# Mutating a minibinder against ribosomal protein S23

The target is the bacterial S23 ribosomal protein.

Target sequence: MFYKDLDVYKKSIDFVVDIYKTTESFPESEKFGLISQLRRAAVSLPSNLAEGSGRNGRKELINFLHLARGSLFEIGTQLEISHRLRFVSQENYAKLEERRATIQRMMNALISSLRKKGENND

Starting binder sequence: SEEEAEKAAEAEEALERAEELLEEAEEAFEEGDNDEASRLYDQSFEAAREAVGKGNSDGIEVIRQVLYGILQVIIDQYNRLNQ

Predicted complex (target, then binder):
């Protein structure tokens, strides 16, 4: 349980770095638009994971995982918009989307695992 | 320009604060004060974001190091509760 949290946290850290580096090339006109929105949504991933890990209770941890997953959906939309506006190349968009989807799959598996353990009184 | 030079100087000052706070956070963690370490990591994180926002990309590495530092705090807390 906690070990799987560490893996998704590590992937989320790398993804935050990816988003910060990618948005450095965005137009300055997006400083308070897509640049700010993407960076904040990306930071929400490890932030919600850390907050959930500090909580006592499986249900509370699951709630923070849902918030983190919500941030993944937001990032997906913002990356697609960024790509359609040609701020992100097709190659970089594909790489970022693959990394986002990987984290989403890991998070879904973690939520599912936590719900199963709660049913088995682990 | 003078404006660009001032922004670069402010970014460098923010980076130096971020690096100092990161070191202090690591020291607090080594001393076992996880609450203080977490507080200092949060402050380092904000200073690093300021540096990046003002154009100093070296702050990205500090952001990465802060997030890994927070991870170490979580691991330590978990190990204390399960030993």
């Amino acid at each position: 349980m906690f070990y799987k949290d560490l893996d998704v946290y590590k992937k989320s850290i790398d993804f935050v770095v990816d988003i910060y580096k990618t948005t450095e090339s965005f137009p300055e006109s997006e400083k308070f638009g897509l640049i700010s929105q993407l960076r904040r949504a990306a930071v929400s991933l490890p932030s919600n994971l850390a907050e959930g890990s500090g909580r006592n209770g499986r249900k509370e941890l699951i709630n923070f995982l849902h918030l983190a997953r919500g941030s993944l959906f937001e990032i997906g939309t913002q990356l697609e918009i960024s790509h359609r506006l040609r701020f992100v190349s097709q190659e970089n968009y594909a790489k970022l989307e693959e990394r986002r989807a990987t984290i989403q799959r890991m998070m879904n598996a973690l939520i599912s695992s936590l719900r199963k353990k709660g049913e088995n009184n682990d | 320009s003078e404006e660009e030079a001032e922004k670069a100087a402010e970014a460098e000052e923010a980076l130096e604060r971020a690096e100092e706070l990161l070191e202090e956070a690591e020291e607090a963690f080594e001393e076992g004060d996880n609450d203080e370490a977490s507080r200092l990591y949060d402050q380092s994180f904000e200073a690093a974001r300021e540096a990046v926002g003002k154009g100093n990309s070296d702050g990205i590495e500090v952001i990465r190091q802060v997030l890994y530092g927070i991870l170490q705090v979580i691991i330590d807390q978990y190990n204390r509760l399960n030993q």

Every structure described here, and every gain, loss or lack of change, is a computational estimate rather than a measurement.

## Round 1: L71V and I75W

What happens when the starting binder takes L71V and I75W in helix 3?

The variant ranks lower, so the start remains the template, the best design so far. Binder Leu71 rests against target Leu6, Tyr9 and Lys10, and Ile75 against target Phe2 and Leu6. The variant cannot be placed reliably; valine may reach too little of this patch, or tryptophan may crowd it.

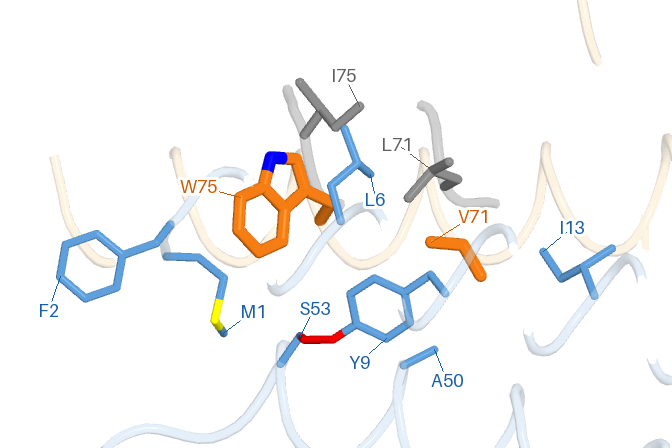
L71V and I75W near target Phe2, Leu6 and Tyr9, with old side chains gray, new ones orange and target residues blue. Only one of the repeated predictions is pictured each time, with dashes for its possible hydrogen bonds; the text follows the consensus of the predictions, so the two can differ.

## Round 2: S57D and L67I

How does the template respond to S57D and L67I?

The pair is predicted to destabilize the complex and is dropped. Binder Ser57 hydrogen-bonds to target Glu24, while Leu67 touches target Ile13, Val16 and Pro46 and makes a backbone hydrogen bond to Tyr9. No dependable arrangement emerges afterward. Aspartate could repel the glutamate, and isoleucine, branching closer to the backbone, could fit poorly.

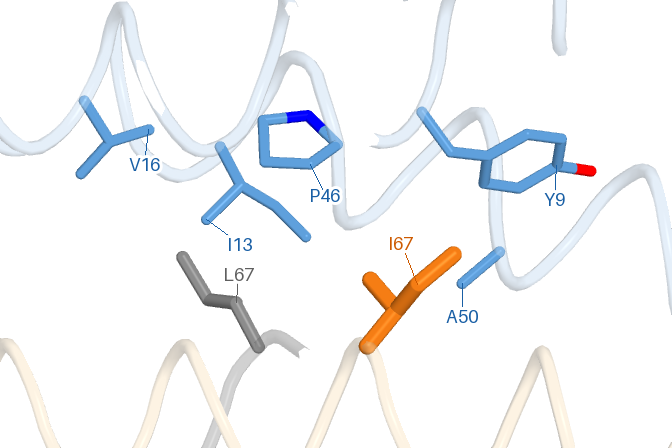
L67I among target Tyr9, Ile13, Val16 and Pro46.

## Round 3: R49D and L71F

What do R49D in helix 2 and L71F in helix 3 do together?

The design ranks far higher and becomes the template. Binder Arg49 only grazes target Tyr20, whereas Asp49 hydrogen-bonds to it. Phe71 keeps leucine's contacts with target Leu6 and Tyr9 and trades Lys10 for Ala50, so its ring plausibly fills a nonpolar space more fully. Either mutation, or both, could supply the gain.

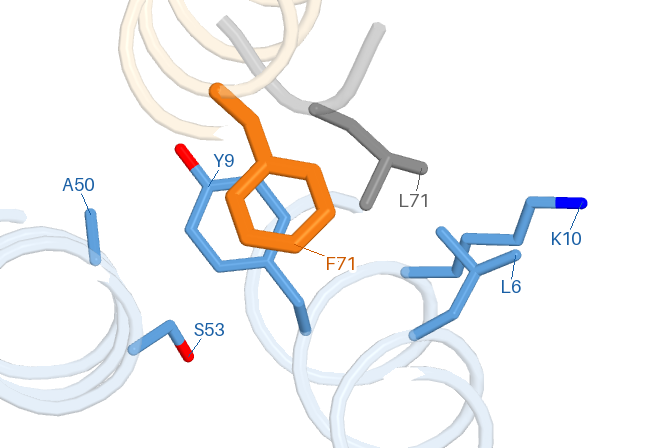
L71F beside target Leu6, Tyr9, Lys10 and Ala50.

## Round 4: I60S, R64V and I74Y

Where does a variant carrying I60S, R64V and I74Y rank?

Far lower, and the template stays. Binder Ile60 covers target Val17, Tyr20 and Lys21; Arg64 lies along target Ile13 and Val17 and forms a salt bridge with Asp14; Ile74 meets target Ala50. The variant's placement is uncertain, but serine offers little nonpolar surface and valine cannot form the bridge, both possible costs.

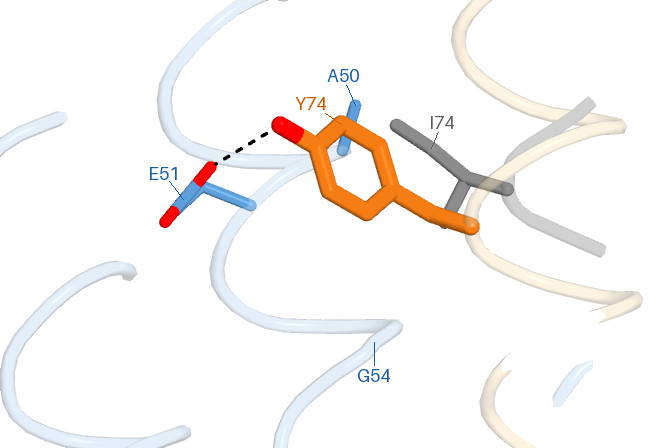
I74Y near target Ala50, Glu51 and Gly54.

## Round 5: K7M, G53T and I74K

What follows from K7M, G53T and I74K, one in each helix?

The trio is predicted to stabilize the complex, and all are carried forward. Binder Lys74 keeps isoleucine's contact with target Ala50 and adds a salt bridge to Glu51, as suits a hydrocarbon chain with a charged tip. Thr53 reaches target Lys31, where glycine has no lasting contact. Met7 gives up lysine's salt bridge to target Glu28. This round alone cannot divide the credit.

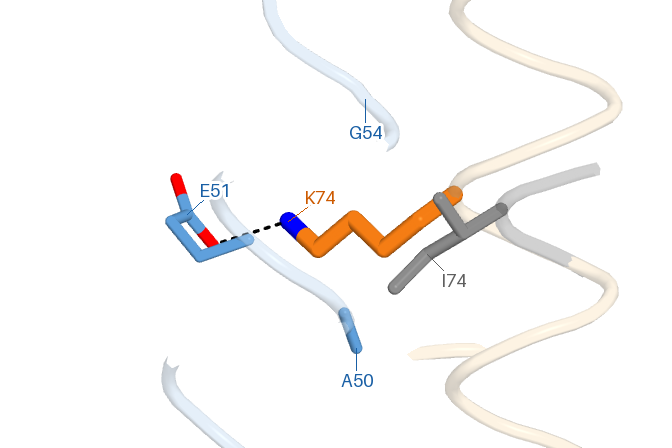
I74K next to target Ala50 and Glu51.

## Round 6: S57N, R64L and Y78T

How do S57N, R64L and Y78T, spread along helix 3, affect the complex?

They are predicted to destabilize it greatly and are discarded. In the template, Ser57 bonds to target Glu24, Arg64 pairs with target Asp14, and Tyr78 leans on target Gly54, Arg55 and Asn56. With no trustworthy model of the variant, the lost charge and lost ring are only plausible causes.

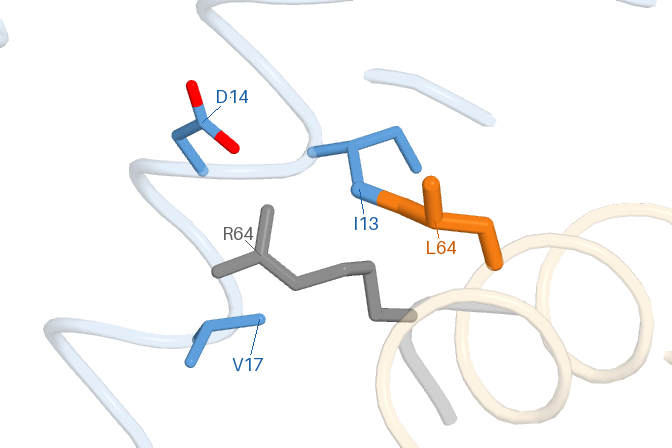
R64L facing target Ile13, Asp14 and Val17.

## Round 7: R64K and L67I

R64K keeps a positive charge and L67I keeps a nonpolar side chain. What results?

The variant ranks far lower and is rejected. It has no well-defined position on the target. Lysine may not reproduce the way binder Arg64 combines packing with a bridge to target Asp14, or isoleucine may fit target Ile13 and Val16 less well than Leu67 does.

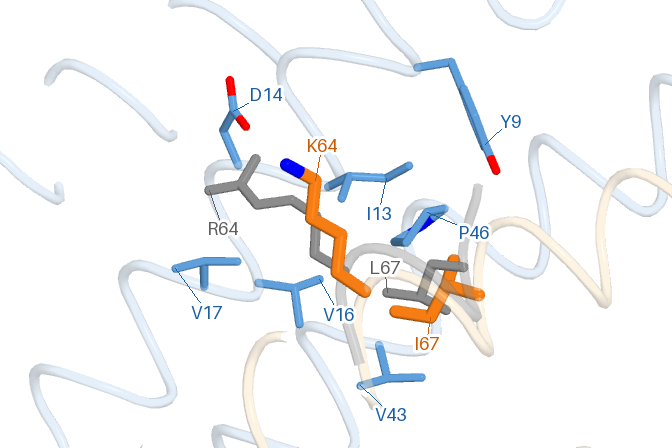
R64K and L67I alongside target Tyr9, Ile13, Asp14 and Val16.

## Round 8: I60V and F71L

What is the effect of trimming two side chains with I60V and F71L?

A large destabilization is predicted, so the template stands. Binder Val60 still touches target Val17 and Tyr20 but misses Lys21. Where Phe71 spans target Leu6, Tyr9, Ala50 and Ser53, leucine reaches only Tyr9. Thinner packing at either site, or both, probably explains the drop.

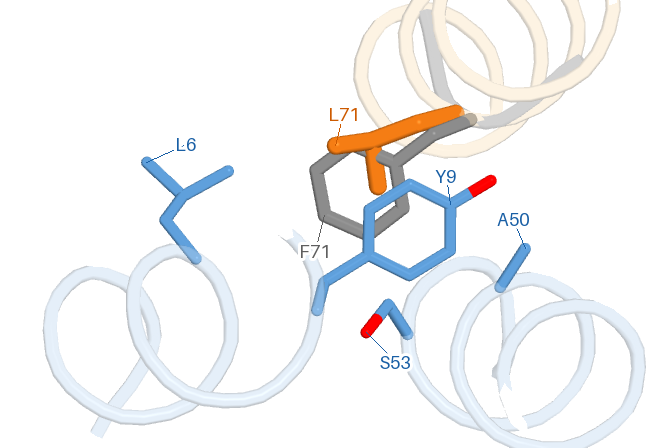
F71L among target Leu6, Tyr9, Ala50 and Ser53.

## Round 9: I60T

How does I60T fare on its own?

It ranks far lower and is not kept. Binder Thr60 holds on to target Val17 but loses Tyr20 and Lys21, and the hydrogen bond from binder Ser57 to target Glu24 disappears too. This single mutation suggests that position 60 needs isoleucine's nonpolar bulk, which may also keep its neighbor in place.

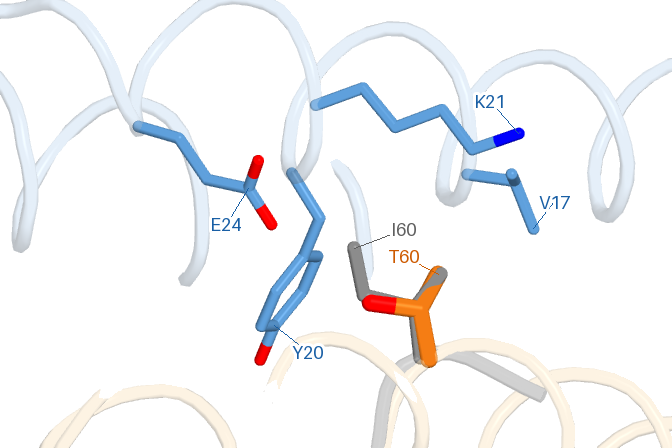
I60T near target Val17, Tyr20, Lys21 and Glu24.

## Round 10: F45Q and Y68R

What if F45Q and Y68R replace two aromatic rings?

The design ranks lower, leaving the template unchanged. Binder Phe45 sits against target Val43, and Tyr68 against target Ile13. Their replacements merely brush those residues, with Arg68 also skimming target Tyr9. Binder Arg64 loses target Ile13, although Leu67 gains target Pro46. Looser packing overall may be responsible.

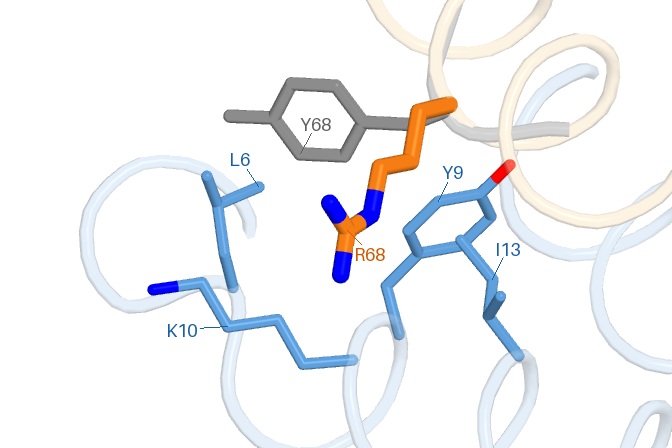
Y68R beside target Tyr9, Lys10 and Ile13.

## Round 11: D49K and Y78M

What comes of pairing the charge reversal D49K with Y78M?

The pair is predicted to destabilize the complex sharply and is set aside. Binder Lys49 hardly reaches target Tyr20, forfeiting aspartate's hydrogen bond. Met78 retains target Gly54 but not the loop residues Arg55 and Asn56. Binder Thr53 and Ile60 also lose target Lys31 and Lys21, respectively, so the cost may be spread across the interface.

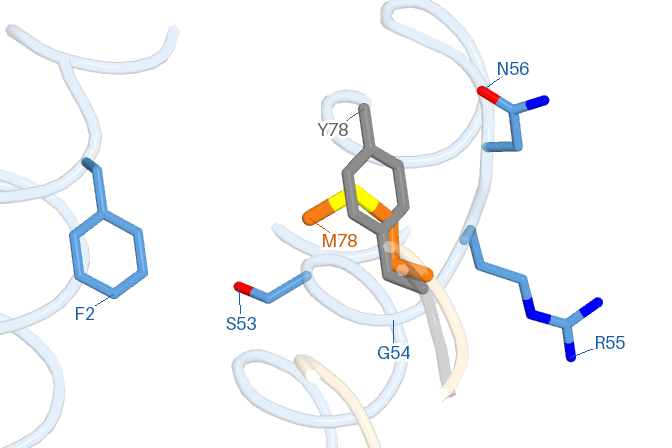
Y78M by target Gly54, Arg55 and Asn56.

## Round 12: T53G, S57D and G59A

How does a design with T53G, S57D and G59A compare with the template?

It ranks far lower, and none is retained. Binder Gly53 loses threonine's contact with target Lys31. Asp57 puts a negative charge beside target Glu24 in place of serine's hydrogen bond, making repulsion a likely contributor. Binder position 59 has no persistent target contact before or after.

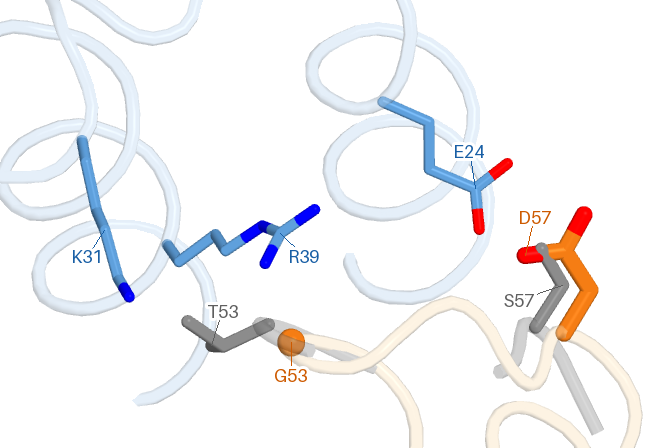
S57D and T53G with target Glu24, Lys31 and Arg39.

## Round 13: F45Y and D49E

F45Y adds a hydroxyl and D49E adds a methylene. How does the complex respond?

The mutations are predicted to destabilize it strongly and are dropped. Binder Tyr45 still meets target Val43, and Glu49 keeps the hydrogen bond to target Tyr20 while also resting against it. Binder Thr53 loses target Lys31, but the contacts do not readily explain so large a fall.

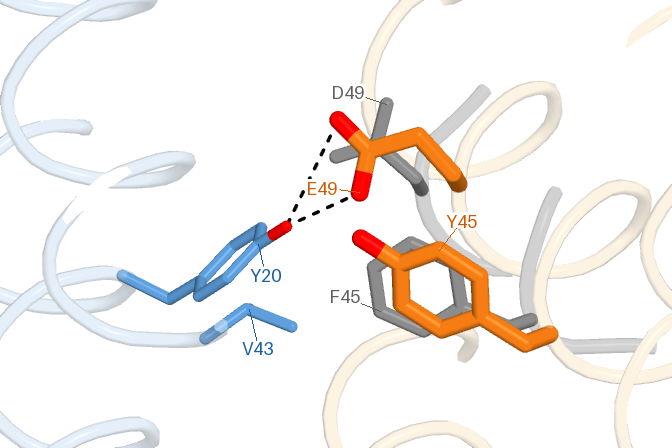
F45Y and D49E opposite target Val43 and Tyr20.

## Round 14: M7K

What happens when M7K restores the starting residue in helix 1?

The ranking is essentially unchanged, and the template keeps Met7. Methionine has no regular partner, whereas lysine forms a salt bridge with target Glu28 but lies near the like-charged Lys31. These effects may cancel. The gain in round 5 therefore probably comes from G53T, I74K or both.

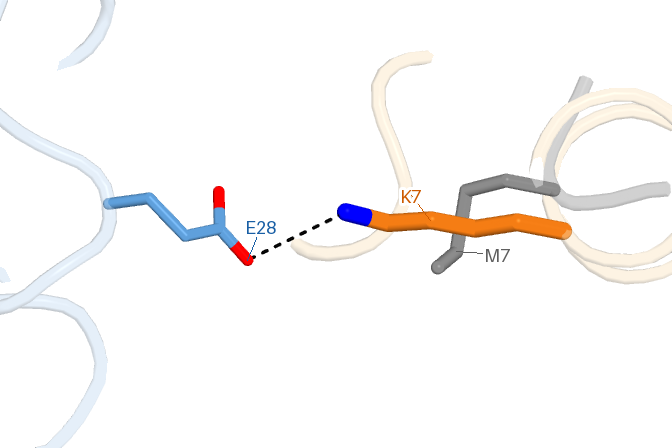
M7K near target Glu28.

## Round 15: T53W, I60N and L67T

Where do T53W, I60N and L67T leave the design?

It ranks far lower and is abandoned. No reliable binding geometry is found. Binder Ile60 and Leu67 normally cover target Ile13, Val16, Val17 and Tyr20, a largely nonpolar strip that asparagine and threonine probably suit poorly. The effect of a bulky tryptophan where Thr53 meets target Lys31 cannot be separated out.

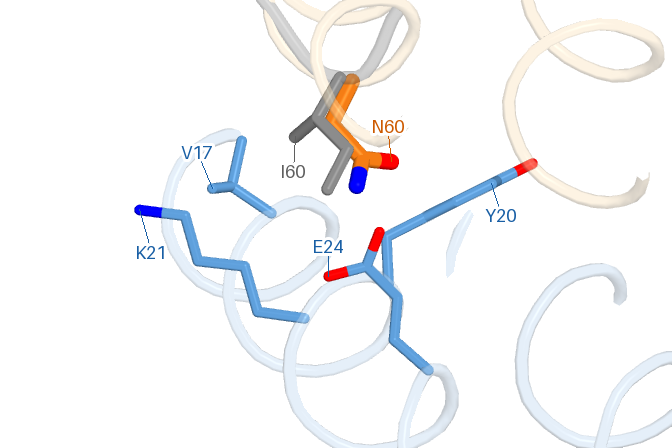
I60N, with the variant laid onto the template's pose, near target Val17, Tyr20 and Lys21.

## Round 16: S57D and L67I

How do S57D and L67I behave on the current template?

Here they are predicted to destabilize the complex severely, and the template holds. As in round 2, the binder's position is unresolved. The mutations adopted since then apparently cannot offset disturbing Ser57's bond to target Glu24, Leu67's fit against target Ile13 and Val16, or both.

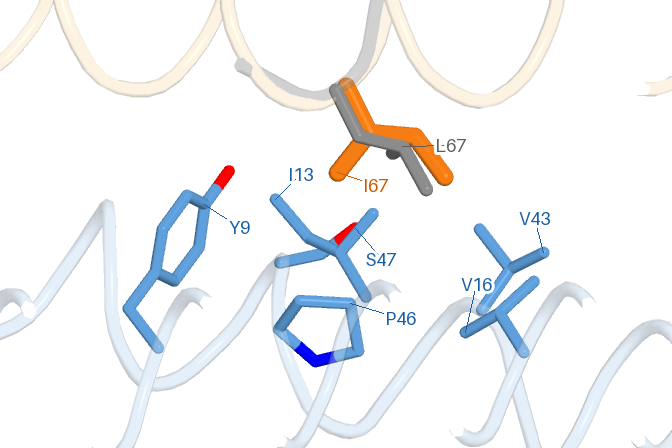
L67I surrounded by target Tyr9, Ile13, Val16 and Pro46.

## Round 17: Y68E

What does Y68E, exchanging a ring for an acid, do alone?

It ranks higher and gives the new template. Binder Glu68 touches target Ile13 just as tyrosine does. New packing appears elsewhere: binder Leu67 on target Pro46, Lys74 on target Glu51, and Leu81 on target Asn56. Helix 3 may settle more closely, and the negative charge may suit nearby target Lys10, though no salt bridge to it is modelled.

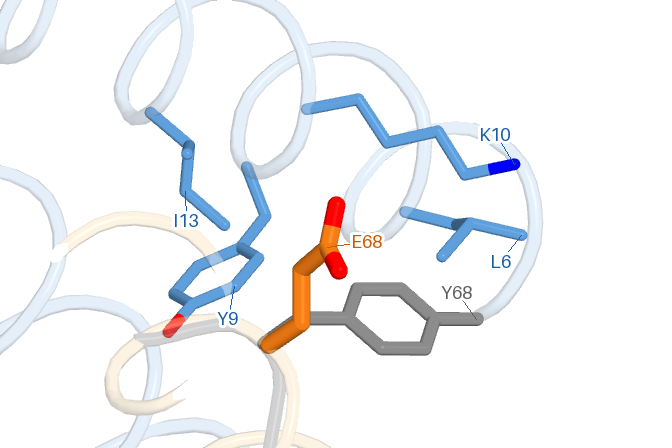
Y68E beside target Tyr9, Lys10 and Ile13.

## Round 18: V52E and E68I

V52E adds an acid while E68I removes one. What is the net effect?

The exchange is predicted to destabilize the complex greatly and is not adopted. Binder Val52 lies against target Tyr20, and Glu68 against target Ile13; the variant yields no convincing arrangement. Burying a charge against the tyrosine may be costly, and isoleucine may undo the benefit of Glu68.

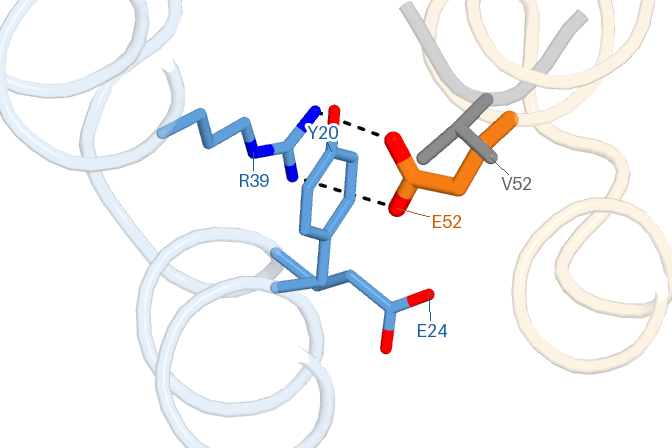
V52E near target Tyr20, Glu24 and Arg39.

## Round 19: I63V

What does removing one carbon through I63V change?

The variant ranks about level with the template, which keeps Ile63. Either side chain contacts target Tyr20, suggesting that the extra carbon contributes little here.

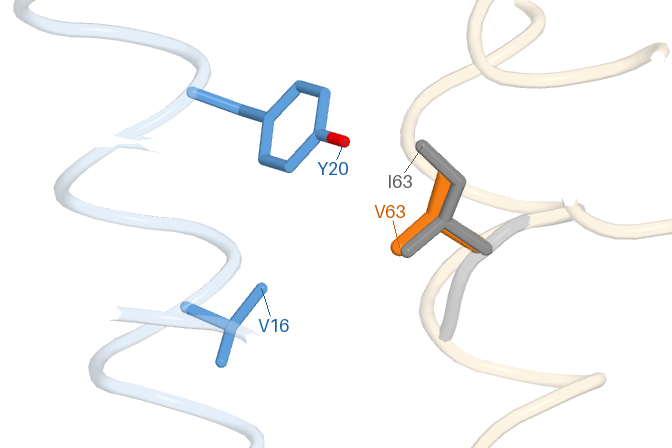
I63V next to target Val16 and Tyr20.

## The highest-ranked design

The template from round 17 is the overall best. It carries K7M, R49D, G53T, Y68E, L71F and I74K, ranks far higher than the start, and has a confidently predicted interface.

Final binder sequence: SEEEAEMAAEAEEALERAEELLEEAEEAFEEGDNDEASRLYDQSFEAADEAVTKGNSDGIEVIRQVLEGIFQVKIDQYNRLNQ

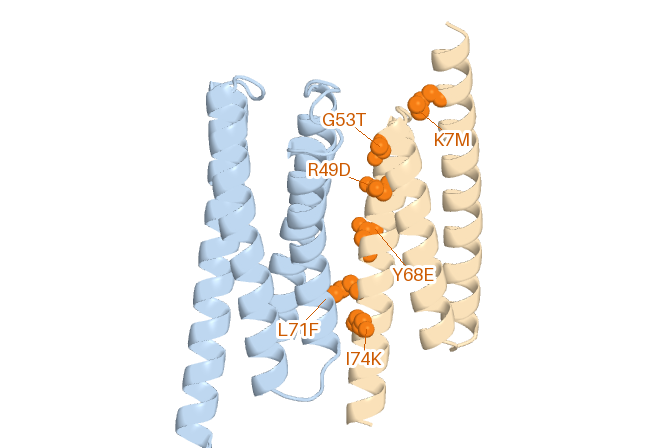
The whole final complex, with the target pale blue, the binder pale orange and side chains that differ from the start as orange spheres.

## What this target wants from a binder

The predictions favor a nonpolar ridge along binder helix 3: Ile60 on target Val17, Tyr20 and Lys21; Leu67 on target Ile13, Val16 and Pro46; and Phe71 on target Leu6, Tyr9 and Ala50. Of these, only Ile60 is tested alone. Binder Phe45 extends the packing to target Val43, while Val52 and either isoleucine or valine at 63 meet target Tyr20.

Around that ridge, they favor matched polar partners: binder Asp49 with target Tyr20, Ser57 with target Glu24, Arg64 with target Asp14, and Lys74 with target Glu51. Binder Thr53 adds contact with target Lys31, and glutamate is preferred to tyrosine at binder position 68. Position 7 takes lysine or methionine about equally.

The predictions disfavor smaller or polar residues on the ridge, an acid facing target Glu24, and a charge at binder position 52. Even conservative mutations such as L67I, R64K, F45Y and D49E deserve caution. Most of these warnings come from combined mutations, so individual blame remains uncertain.